Engineer: What surface of the target does the binder cover?

Analyst: A largely hydrophobic patch of helix and neighboring loops on cobalt-precorrin 5A hydrolase from an unclassified Pseudomonas, possibly just one domain of the enzyme. All structures and binding effects here come from computation, and none is an experimental finding.

Engineer: The target sequence is: MIVIGIGCRRHCVVGALRELLALALVQCPGQVPRGLASHRLKANEPALLALADELRLPLFTYDSPALAHLHPRLTHHSAITLERTGCAGVAESAALAHCEYLTGQPALLRVARIANGQATLAIAQGTP

The starting nanobody is: EVQLVESGGGLVQAGGSLRLSCVASGITVEKAYLAWYRQPPGNERDWVATIFFGYTKYADSVKGRFTVSRDNAKNTLYLQMNSLEPEDTATYYCWDLFNRIWGQGTLVTVSS

A model of the two together, with the target as the first chain:
């Protein structure tokens, strides 16, 4: 099972999210997504809600303390993201956090952070 | 209700070609994550190919010989299989990831 973690700027368009998702998710044959995850600040982001609806997946959000302890496990660290959210990498940390919440076990990054001009995306995988 | 119906299987000589179809209802193939899997006799299902929006990916064993595509107007997913080998003998299944639905399968037999 996998979790899709997403970070995005304000006013991100859903097409930018779909582009990253398609690139990442085709790398995960045989894995079933259980949801989208992001930072609490993005709980009402229209593009993220639209994507969740389109994919028929729930959206889960995490506050900065819940994501911050995952900082040493990230493959990419953003000073701007850290300043804005208290977390150095929203996509990777949200994916890991939610995957570990669902399984109760450590998760792995199946797809490390990818980005475009509007968004970032990562995929975490839970092992049985 | 989401349904996937495969067709186009049959008996073919090694080196031949065959095109499989997967007609979908209850979803729009243009926006779906769709894949082909195959199950050789007495074995587990193996991933073959995936299409999601403009992206495709293939198992190494079929790369260069098989092509996945879709026709959005007919709401149909295709698998074009060229240079078929006896090892390609299997029941081929269409899979919709987000609805977690399998088709019933279509049998392909490749004779020596």
């Amino acid at each position: 099972m996998i979790v899709i973690g997403i970070g995005c700027r304000r006013h991100c368009v859903v097409g930018a999210l779909r582009e990253l998702l398609a690139l990442a998710l085709v790398q995960c044959p045989g894995q079933v997504p259980r949801g989208l995850a992001s930072h609490r600040l993005k709980a009402n982001e229209p593009a993220l809600l639209a994507l969740a609806d389109e994919l028929r997946l729930p959206l889960f959000t995490y506050d900065s303390p819940a994501l911050a302890h995952l900082h040493p496990r990230l493959t990419h660290h953003s000073a701007i993201t850290l300043e804005r959210t208290g977390c150095a990498g929203v996509a990777e940390s949200a994916a890991l956090a939610h995957c570990e919440y669902l399984t109760g076990q450590p998760a792995l990054l199946r797809v490390a952070r990818i980005a475009n001009g509007q968004a970032t995306l990562a995929i975490a995988q839970g092992t049985p | 209700e989401v349904q996937l119906v495969e067709s186009g299987g049959g008996l073919v000589q090694a080196g031949g070609s065959l095109r499989l179809s997967c007609v979908a209802s209850g979803i729009t193939v243009e926006k779906a994550y769709l894949a082909w899997y195959r199950q050789p006799p007495g074995n587990e299902r193996d991933w073959v190919a995936t299409i999601f929006f403009g992206y495709t990916k293939y198992a190494d064993s079929v790369k260069g010989r098989f092509t996945v595509s879709r026709d959005n107007a007919k709401n149909t997913l295709y698998l074009q299989m060229n240079s078929l080998e006896p090892e390609d003998t299997a029941t081929y299944y269409c899979w919709d990831l987000f609805n977690r639905i399998w088709g019933q399968g279509t049998l392909v037999t490749v004779s020596s």

With each chain numbered sequentially, what happens when the binder takes Y33V, F53W and N99Y?

Analyst: Predicted affinity decreases sharply. In the starting design, the binder's Tyr33 in CDR1 hydrogen-bonds to the backbone of target Leu25 and rests against Leu25 and Val26. Its Phe53 in CDR2 covers target Arg18 and Ala22, and its Asn99 in CDR3 hydrogen-bonds to target Arg56. The variant has no reliable pose, so its new contacts are unknown. The start remains the working design, on which each variant is built.

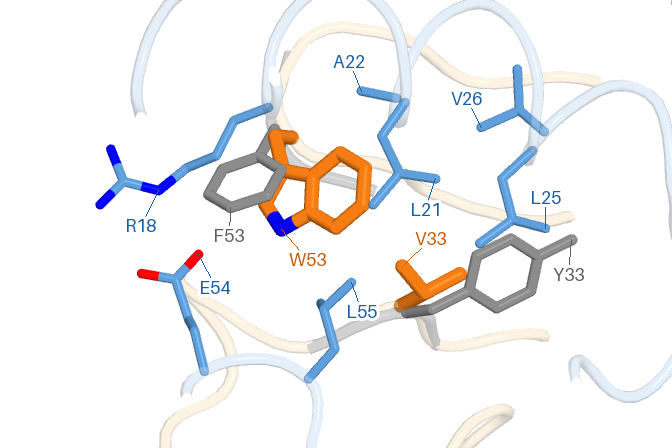
F53W and Y33V are overlaid on the earlier pose near target Arg18, Leu25 and Val26, with old side chains gray, new ones orange and target residues blue. The close-ups each come from a single predicted structure, whose polar contacts are dashed; the discussion ignores those that don't recur across predictions.

Engineer: What about Y33M, Y55R and N99A?

Analyst: They are predicted to weaken binding greatly, leaving no dependable pose. The binder's Tyr55 in CDR2 lies on target Ala22, Leu23 and Val26, a nonpolar spot that may suit arginine poorly. But methionine and alanine also lack the side-chain groups for the hydrogen bonds at binder positions 33 and 99, so the cause is unresolved.

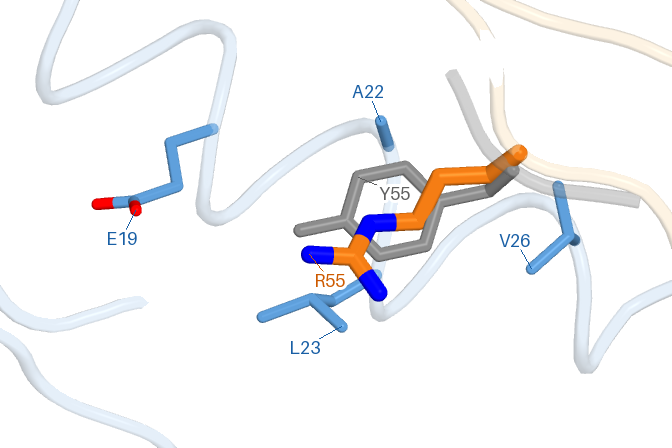
Y55R is shown beside target Ala22, Leu23 and Val26.

Engineer: And Y33F with Y55E and R100S?

Analyst: Predicted binding is greatly reduced, and the binder's placement becomes uncertain. Phenylalanine lacks the tyrosine hydroxyl, glutamate brings charge to that nonpolar spot, and serine may be too short to reach target Val32 as CDR3's Arg100 does. Any of these could contribute.

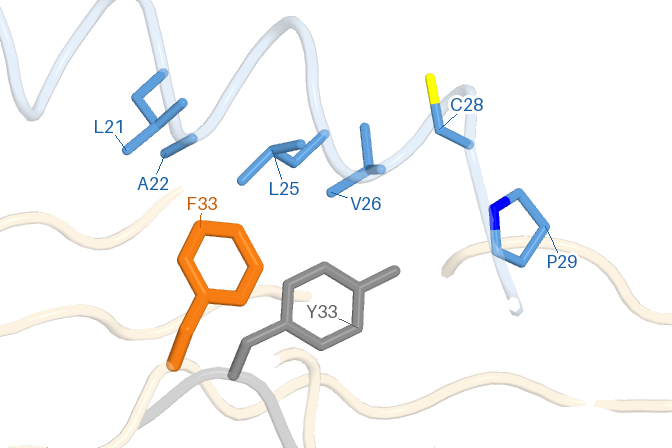
Y33F appears with target Leu25, Val26 and Pro29.

Engineer: How do K31E, F53L and K57T fare?

Analyst: Together they are computed to be highly unfavorable, with no trustworthy pose. The binder's Lys31 in CDR1 only grazes target Glu54, and its Lys57 in CDR2 only brushes target Val26 and Gln27. Glutamate might repel Glu54, and leucine might cover Arg18 and Ala22 less well than a ring, but the effects cannot be separated.

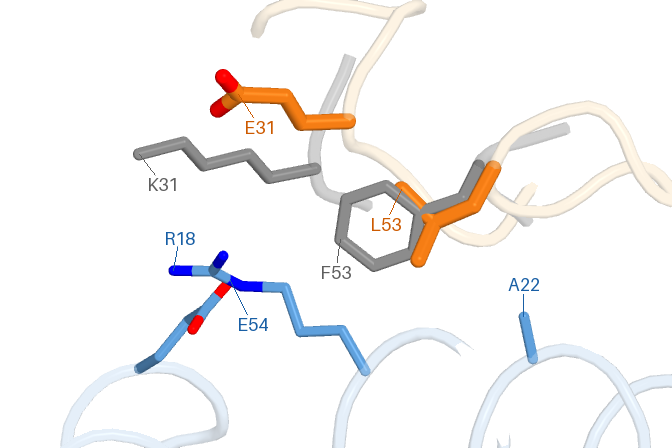
F53L and K31E are drawn with target Arg18, Ala22 and Glu54.

Engineer: What follows from F52Y, Y55K and R100I?

Analyst: A large decrease in predicted affinity, without a settled pose. The binder's Phe52 in CDR2 sits on target Leu21, Ala22 and Leu25, where an added hydroxyl could be buried without a partner. Lysine also puts a charge beside target Leu23 and Val26, while isoleucine alters the side chain facing target Val32.

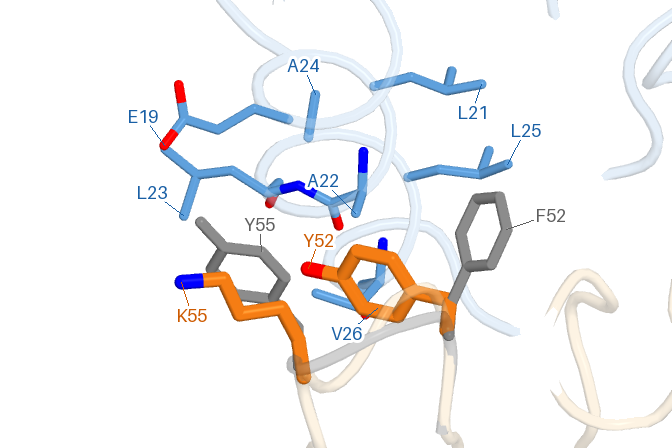
F52Y and Y55K are laid onto the earlier pose by target Leu21, Ala22, Leu25 and Val26.

Engineer: What does Y55F do alone?

Analyst: Predicted binding is essentially unchanged. Phenylalanine touches target Ala22, Leu23 and Val26 just as tyrosine does, suggesting that this hydroxyl adds little. The working design keeps its tyrosine.

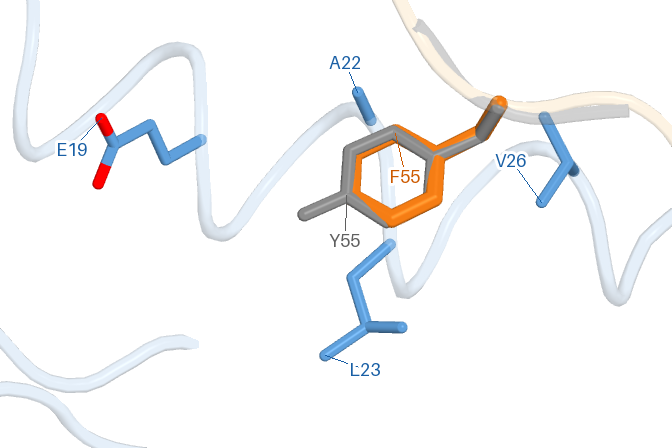
Y55F is shown against target Ala22, Leu23 and Val26.

Engineer: How about Y33R, F52Y and L97Y?

Analyst: This variant is predicted to impair binding severely, and it cannot be placed with confidence. The binder's Leu97 in CDR3 nestles against target Leu25, Val32 and Pro33. All the replaced residues touch Leu25, so added charge, polarity or bulk around it could be responsible.

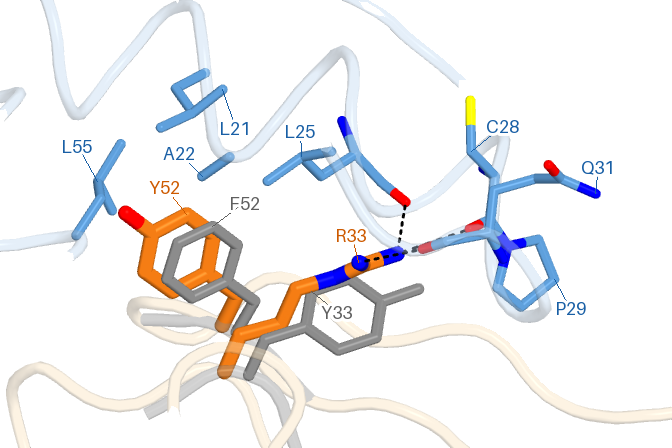
Y33R and F52Y appear near target Leu21, Ala22 and Leu25.

Engineer: And Y33I by itself?

Analyst: Predicted affinity falls steeply, and no credible pose remains. Here the loss belongs to a single replacement. Isoleucine is hydrophobic, but it is shorter than tyrosine and its side chain cannot hydrogen-bond to target Leu25. I infer that hydrophobicity alone is insufficient at this position.

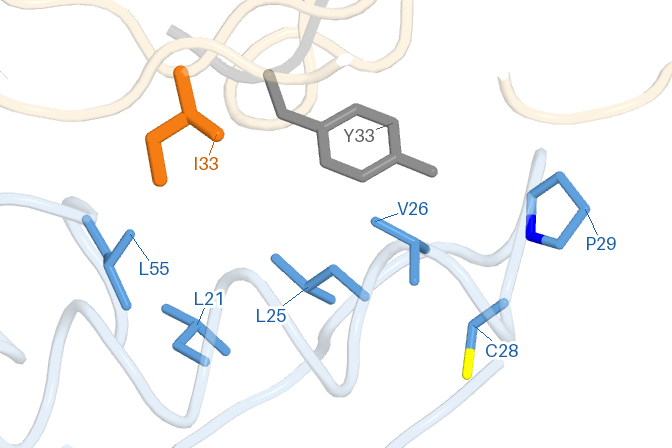
Y33I is drawn with target Leu25, Val26 and Pro29.

Engineer: What comes of Y33D, F53R and K57R?

Analyst: The combination is computed to be strongly unfavorable, with the pose unresolved. Aspartate puts a short, charged side chain where the binder's Tyr33 meets target Leu25 and Val26, and arginine at binder position 53 could repel target Arg18. K57R preserves the charge at a marginal contact, but its own effect is unknown.

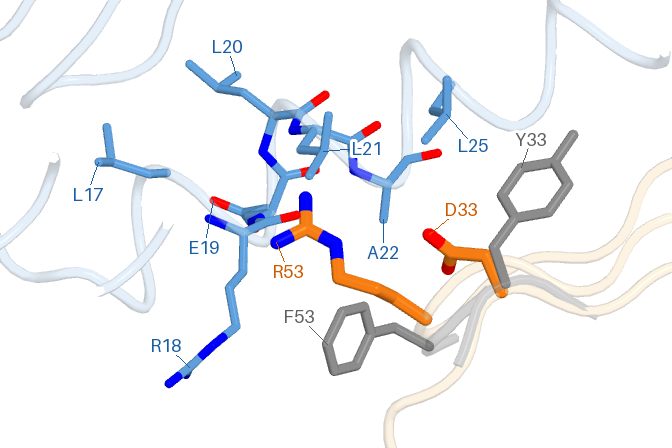
Y33D and F53R are superimposed on the earlier pose near target Arg18, Ala22 and Leu25.

Engineer: What about K31N, F53W and Y55H?

Analyst: They are predicted to improve binding. The binder's Trp53 keeps the contacts with target Arg18 and Ala22 and extends to Leu21, Glu54 and Leu55. Its Asn31 loses the faint touch on Glu54, and its His55 retains target Ala22 and Leu23 but loses Val26. The broader tryptophan ring is a plausible source of the gain, though no variant isolates it. All three replacements enter the working design.

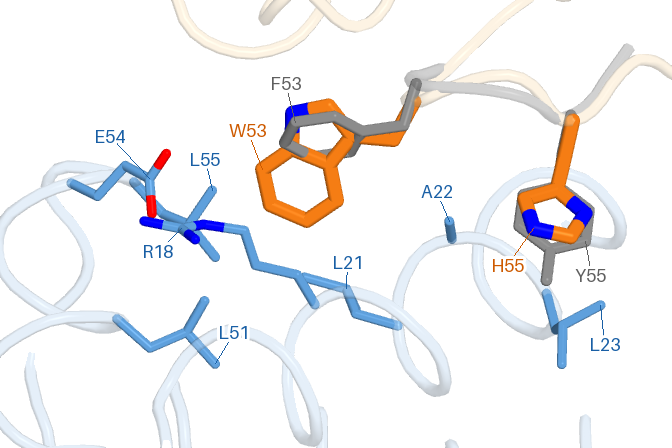
F53W and Y55H are shown with target Arg18, Leu21, Ala22, Leu23, Glu54 and Leu55.

Engineer: On that background, what does Y33F do?

Analyst: It is predicted to weaken binding. The ring still rests on target Leu25 and Val26, but the hydrogen bond to the Leu25 backbone disappears. Since only a hydroxyl is removed, that bond probably matters. The pose survives here, unlike with isoleucine on the earlier background, hinting that the ring contributes too. Tyr33 stays.

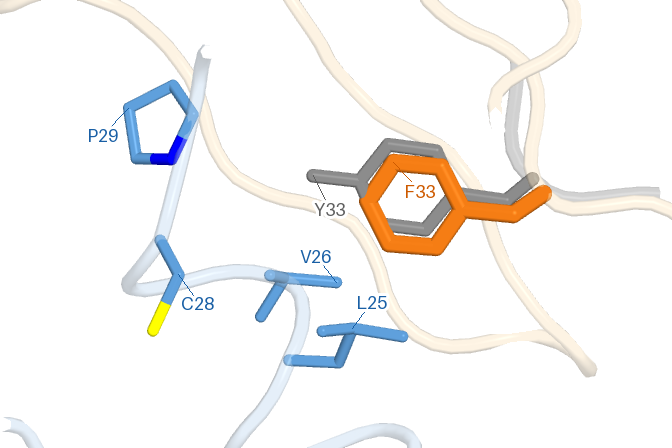
Y33F is drawn beside target Leu25 and Val26.

Engineer: And Y33V with F98I and N99S?

Analyst: Predicted binding is reduced by a wide margin, with no reliable pose. The binder's Phe98 in CDR3 lies against target Leu25 and Leu55, which isoleucine may cover less fully. Valine gives up the tyrosine's ring and hydroxyl, and serine may fall short of target Arg56.

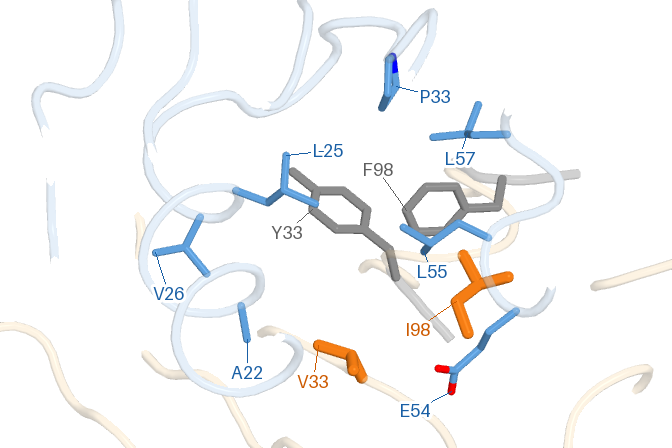
F98I and Y33V appear with target Leu25, Val26, Pro33 and Leu55.

Engineer: What is the result of F52L, F98L and R100T?

Analyst: Predicted affinity decreases greatly even with the binder's Tyr33 intact, and the pose is uncertain. Both phenylalanines touch target Leu25, and smaller leucines might leave gaps around it. Threonine also shortens the side chain that reaches target Val32, so neither ring is shown to be essential by itself.

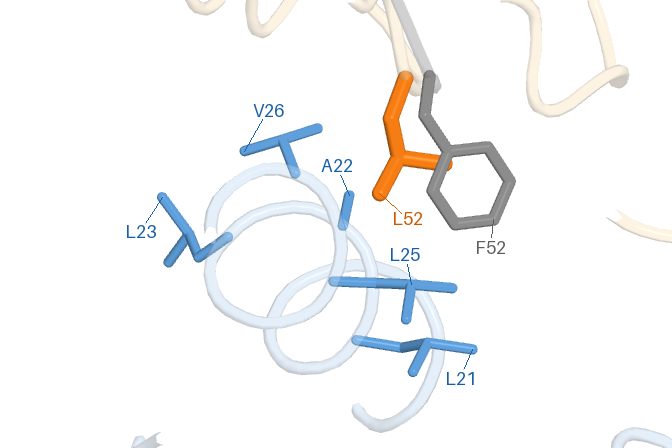
F52L is overlaid on the earlier pose by target Leu21, Ala22 and Leu25.

Engineer: How do Y33F, F52V and W53E turn out?

Analyst: They are predicted to impair binding heavily, leaving no convincing pose. Y33F alone costs less, which implicates one or both of the others. Valine offers less surface to target Leu21, Ala22 and Leu25, while glutamate replaces the broad tryptophan ring with a negative charge near target Glu54.

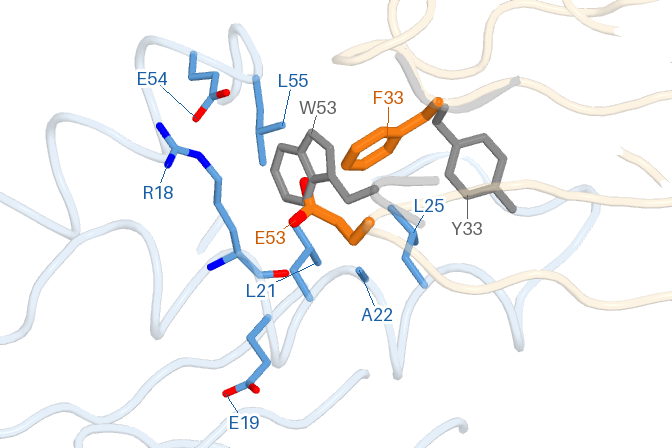
W53E and Y33F are laid onto the earlier pose near target Arg18, Leu25 and Glu54.

Engineer: What does H55V do?

Analyst: It is predicted to strengthen binding greatly. Valine keeps the contacts with target Ala22 and Leu23 and regains Val26. A compact, nonpolar side chain plausibly fits this helix face better than polar histidine. Tyrosine and phenylalanine touch the same residues, however, so contacts alone do not explain the size of the gain. Val55 joins the working design.

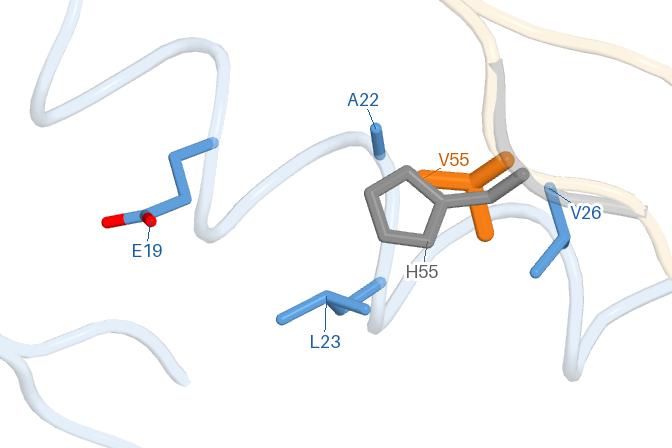
H55V is shown against target Ala22, Leu23 and Val26.

Engineer: And Y33L, W53Y and F98L?

Analyst: Predicted binding is drastically reduced, and no pose is dependable. In the working design, the binder's Phe98 touches target Leu25, Pro33, Leu55 and Leu57. Shrinking both it and Trp53 may loosen the packing around target Leu55, while leucine at binder position 33 cannot make the tyrosine's hydrogen bond. None is kept.

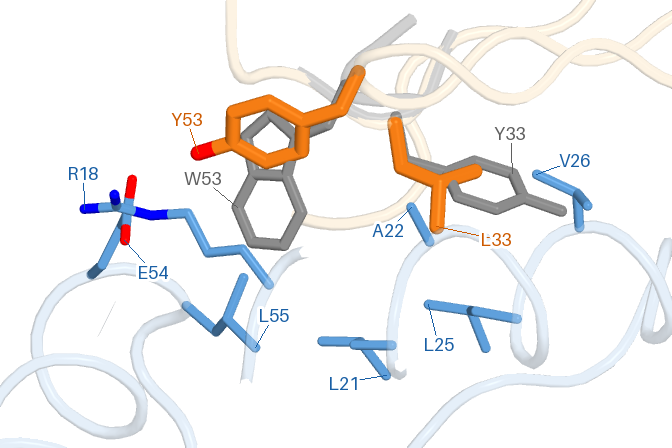
W53Y and Y33L are superimposed on the earlier pose near target Arg18, Leu25 and Leu55.

Engineer: Which design is best overall?

Analyst: The one carrying K31N, F53W and Y55V, with that valine reached by way of histidine. Its predicted binding is greatly improved over the start, and its interface is modelled with confidence.

Its sequence is: EVQLVESGGGLVQAGGSLRLSCVASGITVENAYLAWYRQPPGNERDWVATIFWGVTKYADSVKGRFTVSRDNAKNTLYLQMNSLEPEDTATYYCWDLFNRIWGQGTLVTVSS

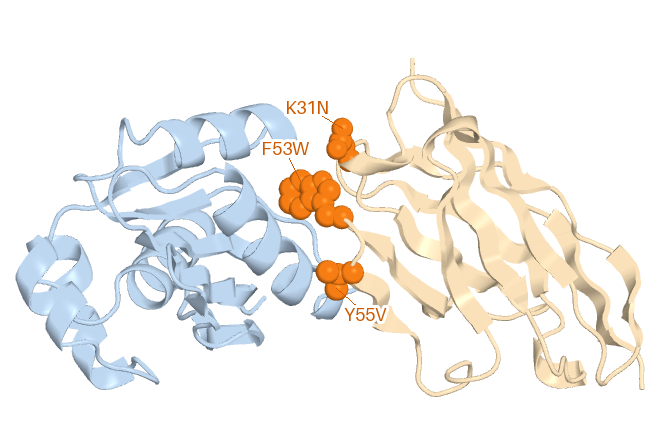
The whole final complex has the target in pale blue, the binder in pale orange and side chains that differ from the start as orange spheres.

Engineer: So what does this target want from a binder?

Analyst: The predictions favor hydrophobic cover around target Leu25, supported by hydrogen bonds. The clearest evidence is for the binder's Tyr33, with both ring and hydroxyl, and for a compact, nonpolar Val55 facing target Ala22, Leu23 and Val26. A broad Trp53 bridging toward target Leu55 also looks favorable, though it only appears as a replacement alongside others.

The best design also keeps its own Phe52, Leu97 and Phe98 around target Leu25, Asn99 bonded to target Arg56, and Arg100 against target Val32. From the framework, Tyr37 bonds to the backbone of target Gly30, and Trp47 rests on target Pro29. None of these is tested individually.

The predictions argue against replacing the binder's Tyr33 and, more tentatively, against shrinking the rings at 52, 53 and 98 or putting charge at 53 or 55.